Changing a minibinder against a RING-type domain-containing protein

The target, a RING-type domain-containing protein from Bdelloidea: MNKTKSFLHGKPIPWRIIDPGLCLEGRCVAHDRLCKAHNQMVIGNLQMGQFTISSMHTFKCPECGSTVRALKYAFNRCQWRIMNTSRWFNIGDIYETSNLSQLPLHIETRSVDITSKPKVIEDCTICLSSMEEENKCSLLPCKHVFHTECIHGWIDSDEERSLECPNCRKPIFE

The starting binder, 73 residues long: SKELKRQEKETTKQFLNTTDEILKLEDNFADGELKPNTDELILSYMSSMAQLKQKMAQVKQKMAQVWQKMAQQ

Modelled complex:
Amino acid sequence: MNKTKSFLHGKPIPWRIIDPGLCLEGRCVAHDRLCKAHNQMVIGNLQMGQFTISSMHTFKCPECGSTVRALKYAFNRCQWRIMNTSRWFNIGDIYETSNLSQLPLHIETRSVDITSKPKVIEDCTICLSSMEEENKCSLLPCKHVFHTECIHGWIDSDEERSLECPNCRKPIFE
Amino acid sequence: SKELKRQEKETTKQFLNTTDEILKLEDNFADGELKPNTDELILSYMSSMAQLKQKMAQVKQKMAQVWQKMAQQ
Repeated sequence: MNKTKSFLHGKPIPWRIIDPGLCLEGRCVAHDRLCKAHNQMVIGNLQMGQFTISSMHTFKCPECGSTVRALKYAFNRCQWRIMNTSRWFNIGDIYETSNLSQLPLHIETRSVDITSKPKVIEDCTICLSSMEEENKCSLLPCKHVFHTECIHGWIDSDEERSLECPNCRKPIFE
Repeated sequence: SKELKRQEKETTKQFLNTTDEILKLEDNFADGELKPNTDELILSYMSSMAQLKQKMAQVKQKMAQVWQKMAQQ
């Protein structure tokens, strides 16, 4: 999902939908009579795998199928590394593009671990206020997230189920 | 009995704090902020997590013993 350009007139833009994995971006040059994405940046979703990419890479426009030259690349909700290295990087909800050059990049992507932290803005159901990146938040084993102060207050309360998640009632200590 | 419940709540909060520190270190690693002692800190927090699980098991065993004694009366 493209978080910054996901909607036009309250609807998602089909040629800007992003899948988990490696994403390529380029300008569709098909005629406006042939493609709704004419003269706009479109997304090529390559997903998971091993890739060699450069400014000479091409992909198909998701709207019309015409050939598009890749200008930029990005990662979305995946783990990635430069091939021949041992270090994996995690990409969650932050979608940032980089320019491609003539020098090939040898990239590998794979699915994120299920223990990855959520980095989305959600409401804390205890206080009903949003959980933004600067807030201290705690992730429970059941994957629900709360402000740290809120879940600590819940645990310290007189509620009989104070050691269970307020949302799903699974144990907090697992 | 009240003391055991307090210990259970404190251990639960320490578990969440330790989990948060592990996740914070993993986020720094994912953002490319590599520090020389990151592996040592992660191992230290994992050791602390194991100790918290052992402490919670002991607290729960003591609570079960109290319930058994009360049921015999």

At the start, the binder's first helix lies across a mostly nonpolar site that includes target L139, L140, P141, I151, I155, L163 and I172, with polar partners in S138, H152 and D156. Both binder helices reach target F173. All structures and binding effects here are computed predictions, not measurements.

Each step changes the best binder so far, called the reference. A change carries forward only when its variant becomes the new reference.

Step 1. Is K53F, in the binder's second helix, worth making?

Result: Probably not; binding is predicted to fall sharply. Binder K53 rests against target F173, while the variant has no dependable bound arrangement. Two phenylalanines can pair well, but a rigid ring may not fit where the flexible lysine does.

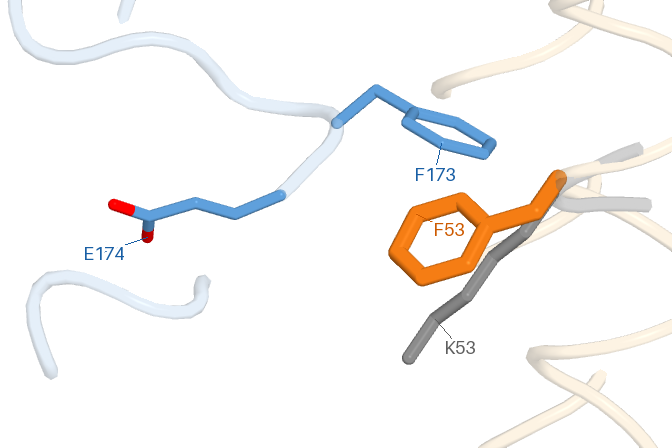
K53F on the earlier design's pose, with the old side chain gray, the new one orange, and target F173 and E174 blue. These views use one predicted model apiece and draw its polar contacts as dashes; the text counts only contacts that most of the models share.

Step 2. Does F29I, in the first helix, leave binding better or worse?

Result: Better, by prediction, and this becomes the reference. Binder F29 only grazes target F89, and I29 has no lasting contact with the target, so the contacts do not explain the gain.

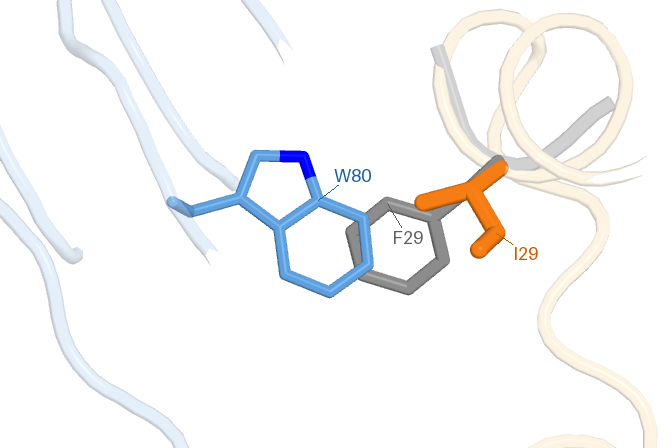
F29I near target W80, with the old binder overlaid on the new pose.

Step 3. Are D20N, G32Q and E33I in the first helix, with N37S in the loop, likely to reinforce the interaction?

Result: Yes, it is predicted to be reinforced, and all four changes carry forward. Binder N20 stays against target S138 but trades the hydrogen bond to it for one to the L139 backbone. Where binder E33 had no steady partner, I33 nestles against target Y73, W80 and I82, and its backbone hydrogen-bonds to Y73 and S98. Binder positions 32 and 37 make no steady contact before or after.

The binder also shifts. Its F15 gains target E174, its K53 leaves target F173, and its E26 exchanges a salt bridge to target R87 and contact with F89 for T85 and S86. A nonpolar isoleucine plausibly suits the aromatic patch better than a charged glutamate, but no single change can take the credit.

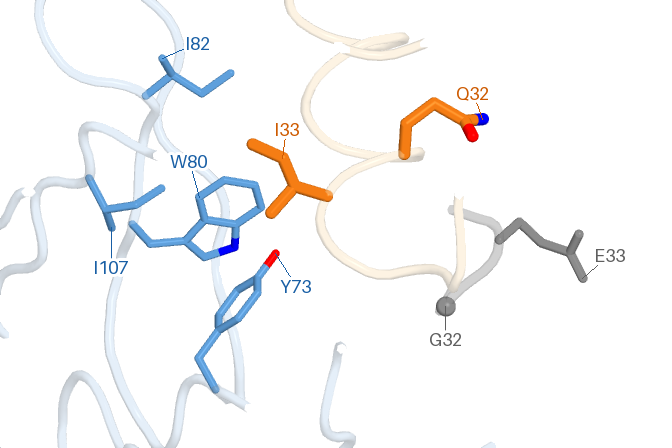
E33I and G32Q near target Y73, W80, I82 and I107, with the old binder overlaid on the new pose.

Step 4. In which direction does M63W, in the second helix, shift affinity?

Result: Downward; predicted affinity drops steeply. Both side chains touch target F173, but binder W67 loses its own contact with that ring. The bulky new tryptophan may crowd its neighbour out. Binder D27 also moves away from the like charge of target E134, which evidently does not compensate.

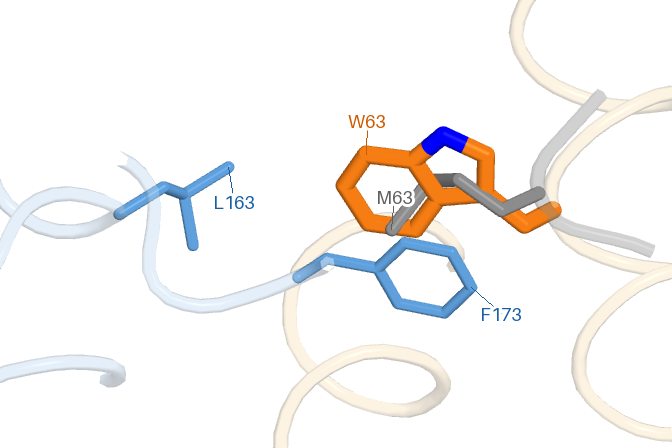
M63W beside target L163 and F173.

Step 5. How does N20L, in the first helix, stack up against the reference?

Result: Far behind it in predicted binding. Binder N20 touches target S138 and hydrogen-bonds to the L139 backbone. A leucine side chain cannot make that bond, which may be why the variant cannot be placed reliably.

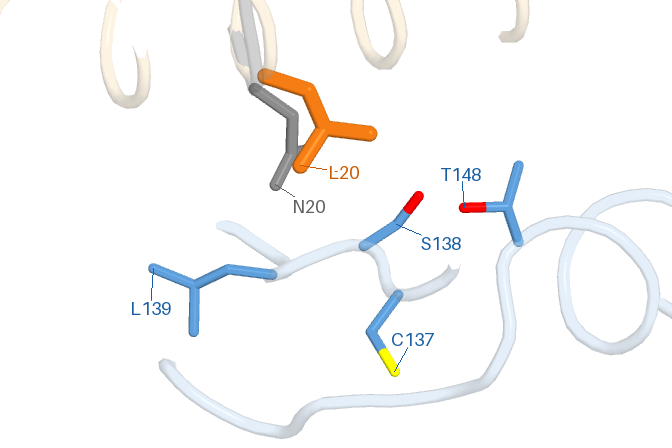
N20L on the earlier design's pose, near target C137, S138, L139 and T148.

Step 6. Do K9L, F15W and E26D in the first helix, with K60D in the second, bring about stronger binding?

Result: No, predicted binding weakens greatly. No convincing complex emerges. In the reference, binder K9 hydrogen-bonds to the backbone of target I155 and S157, and binder F15 sits among target P141, I172, F173 and E174. Binder E26 hydrogen-bonds to target S86 and R87, while binder K60 lies against target F173. Any of these could be disrupted, and this step cannot separate them.

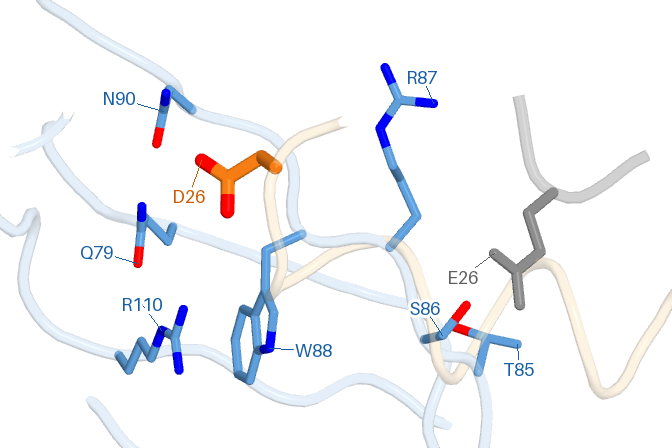
E26D on the earlier design's pose, among target residues including T85, S86 and R87.

Step 7. Is it worth making I29F in the first helix together with T38S in the loop?

Result: Not for binding; little change is expected, and the reference stays. Binder I29 touches target I82, and the larger F29 adds target W80 and F89. Binder position 38 has no steady contact either way. Binder I42 gains target L105, but binder E26 and A30 lose target T85 and W80 respectively, so gains and losses may cancel.

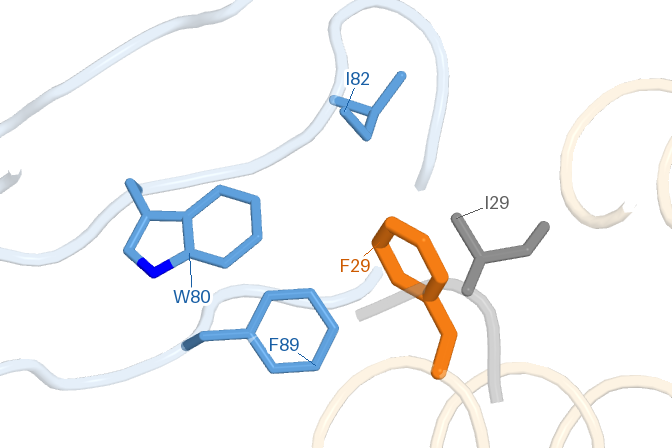
I29F beside target W80, I82 and F89.

Step 8. Is binding better or worse with N17H, in the first helix?

Result: Much worse, by prediction. Binder N17 hydrogen-bonds to target H152, whereas the variant finds no dependable fit. Histidine can form hydrogen bonds too, but its ring may be too large or rigid here.

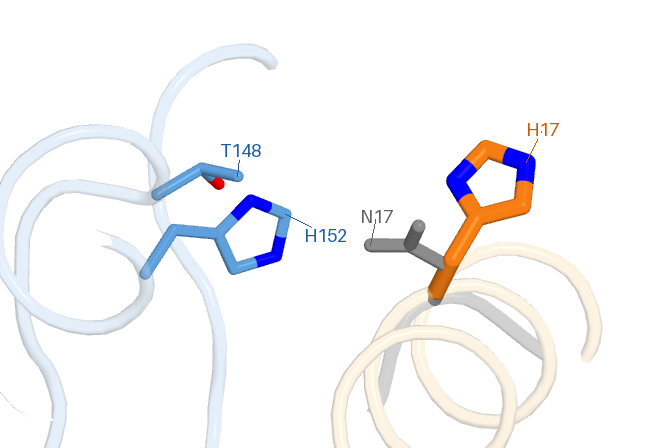
N17H on the earlier design's pose, near target T148 and H152.

Step 9. Is N17L, at the same position, likely to reinforce the interaction?

Result: No, it is predicted to stay about as it is, and N17 is kept. Leucine replaces the hydrogen bond to target H152 with packing against it. Alongside the histidine result, this suggests that size and shape matter more here than the bond itself.

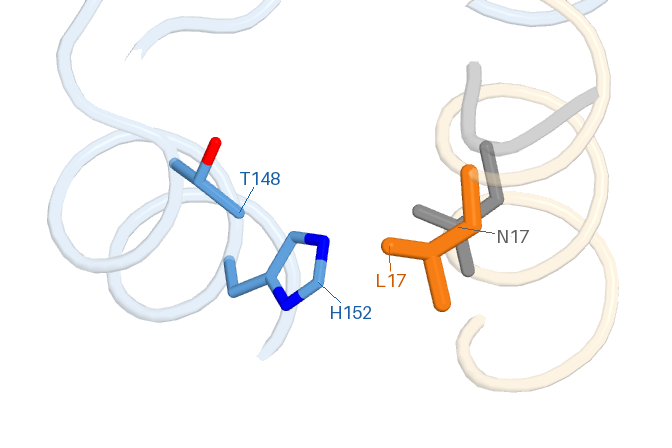
N17L beside target T148 and H152.

Step 10. Which way does L34Q, near the end of the first helix, move affinity?

Result: Neither way; predicted affinity is about the same, so L34 stays. Binder L34 leans on target F75 and W80. Glutamine loses F75 but keeps W80 and the backbone hydrogen bond to target S98, which may be enough.

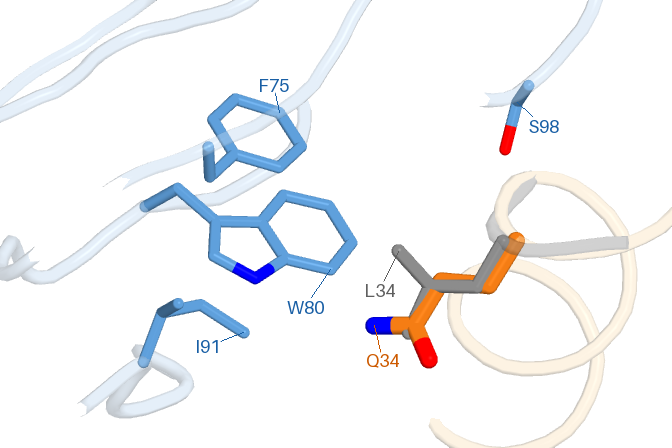
L34Q near target F75, W80, I91 and S98.

Step 11. How does E26D alone compare with the reference?

Result: Far behind it in predicted binding. From the first helix, binder E26 touches target T85 and R87 and hydrogen-bonds to S86 and the backbone of S86 and R87. Aspartate has the same charge but is one carbon shorter and only brushes this loop, so reach seems to matter. Binder I29 also loses target I82, although binder I42 gains target L105.

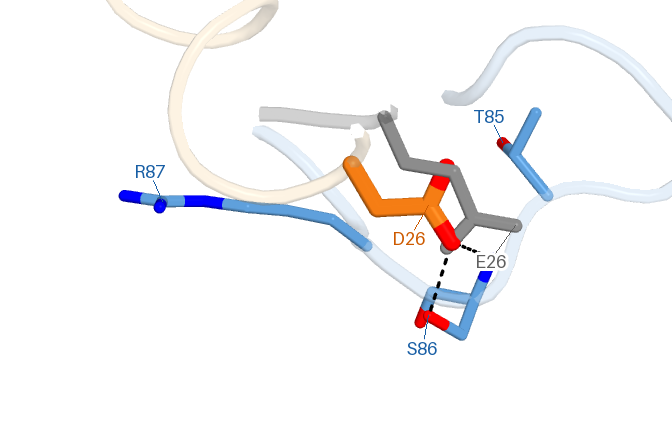
E26D beside target T85, S86 and R87.

Step 12. Does T11I in the first helix, with P36S in the loop, strengthen binding?

Result: No, binding is predicted to weaken greatly. The variant has no reliable placement. In the reference, binder T11 only skims target F173 and binder P36 has no steady partner, so the contacts leave this loss unexplained.

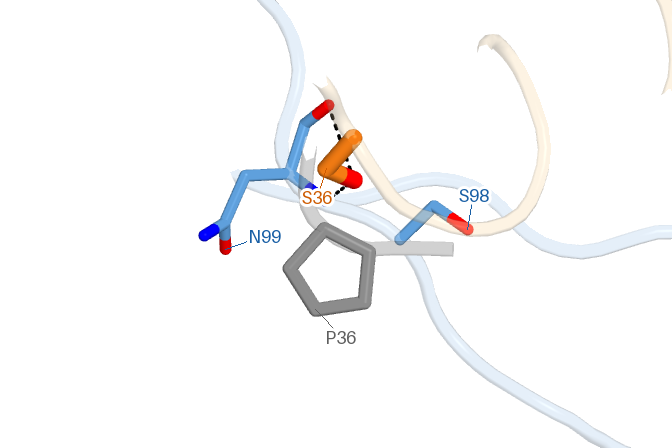
P36S near target S98 and N99.

Step 13. Are A30S and K35Q, both in the first helix, worth making?

Result: Probably not; binding is predicted to fall. Binder A30 tucks against target W80 and F89, while serine keeps only F89, perhaps because a hydroxyl suits this aromatic surface poorly. Binder position 35 goes from grazing target S98 to a backbone hydrogen bond with it. Binder E26, however, loses target T85 and a hydrogen bond to S86, and binder I29 loses target I82. Neither change is tested alone.

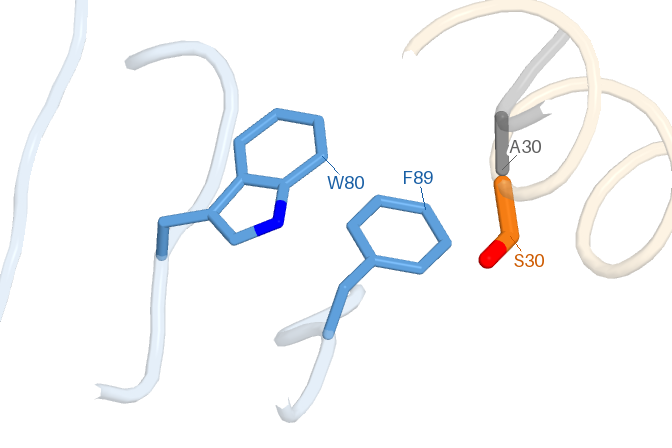
A30S beside target W80 and F89.

Step 14. Does N20D, restoring the starting residue, leave binding better or worse?

Result: Much worse, by prediction. Binder N20 touches target S138 and bonds to the L139 backbone, while D20 yields no trustworthy complex. Aspartate adds a charge and lacks the amide's hydrogen-bond donor. It did bond to target S138 in the starting design, so the preference for asparagine may depend on the shifted pose.

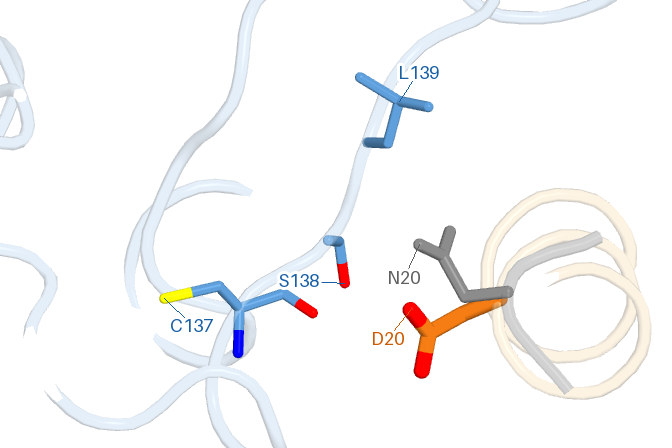
N20D on the earlier design's pose, near target C137, S138 and L139.

Step 15. Is L34P, in the first helix, likely to reinforce the interaction?

Result: No, it is predicted to be badly undermined. Proline gives up the leucine's contacts with target F75 and W80 and its backbone bond to S98. The binder shifts, and its E26, I29 and A30 lose target T85, I82 and W80 respectively. Since glutamine is tolerated here, a distorted helix end is a plausible cause.

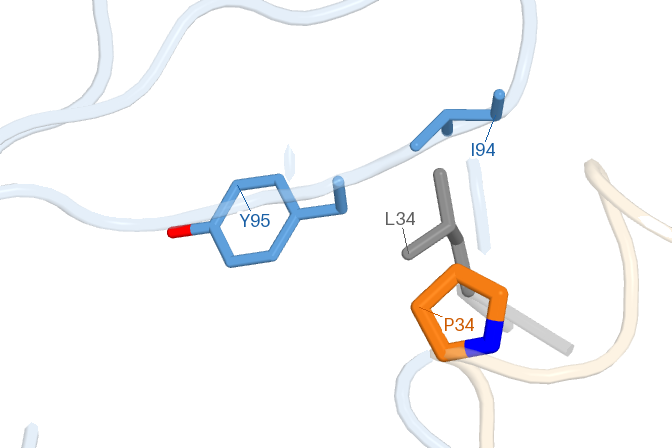
L34P near target I94 and Y95, with the old binder overlaid on the new pose.

Step 16. In which direction does F15R, in the first helix, shift affinity?

Result: Downward; a large drop is predicted. Binder F15 fits against target P141, I172, F173 and E174, and the arginine variant cannot be positioned with confidence. A charged group probably suits this largely nonpolar spot poorly, even with acidic E174 nearby.

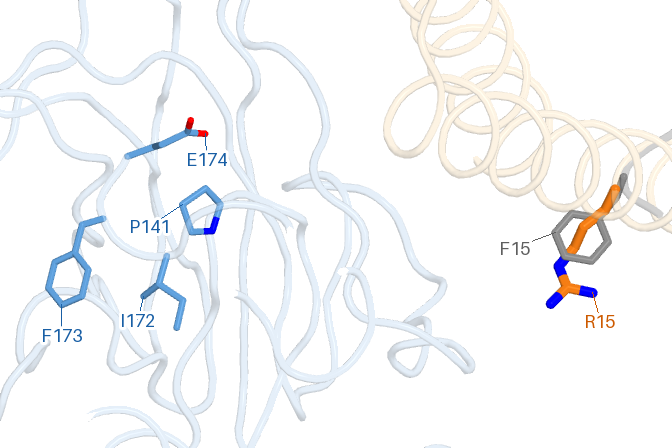
F15R near target P141, I172, F173 and E174.

Step 17. How does I29F in the first helix, with P36S in the loop, stack up against the reference?

Result: Ahead of it in predicted binding, and both changes are kept. Binder F29 retains target I82 and adds L105, while binder S36 lightly touches target S98 where proline had no steady contact. Binder S37 gains a backbone hydrogen bond to target S98, and binder D39 meets target Q102 and bonds to its backbone. In exchange, binder E26 loses a bond to target S86, and binder I33 stops packing against target Y73 and I82.

Removing proline may let the loop settle closer to the target. Still, each change fared differently with another partner, and neither is isolated here.

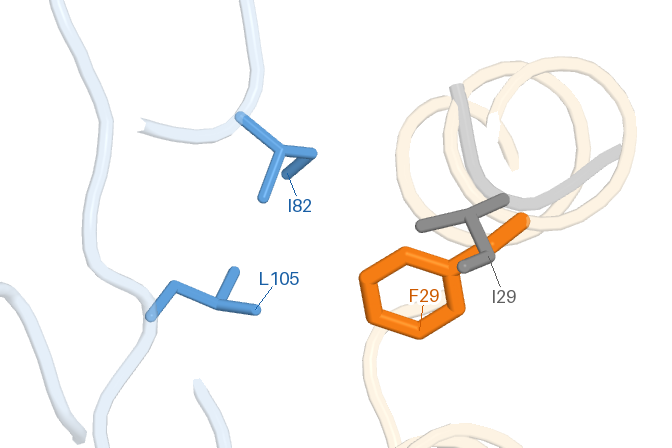
I29F beside target I82 and L105.

The step 17 design is the best overall and is predicted to bind far better than the start. It carries D20N, G32Q, E33I, P36S and N37S, with position 29 back at phenylalanine.

Final binder: SKELKRQEKETTKQFLNTTNEILKLEDNFADQILKSSTDELILSYMSSMAQLKQKMAQVKQKMAQVWQKMAQQ

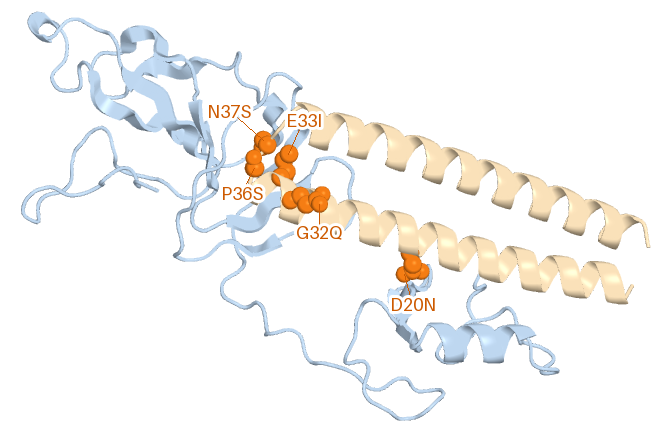
The final complex, with the target pale blue, the binder pale orange and side chains that differ from the start as orange spheres.

What does this target want from a binder? The predictions favor a long first helix spanning two nonpolar patches. Binder F15 and L16 cover the one around target L140, P141 and I172, with binder K60, M63 and W67 gathered on nearby target F173. Binder F29, A30, I33 and L34 cover the other, around target W80, I82, F89 and L105. Nonpolar side chains generally suit these first-helix positions, although 34 accepts glutamine and the choice at 29 depends on context.

Between the patches, the predictions favor asparagine at binder position 20 and the reach of glutamate at 26, while 17 takes asparagine or leucine. Beyond them, binder S37 and D39 add hydrogen bonds to a target loop. The predictions argue against arginine at binder position 15, histidine at 17, leucine or aspartate at 20, aspartate at 26, proline at 34, phenylalanine at 53 and tryptophan at 63.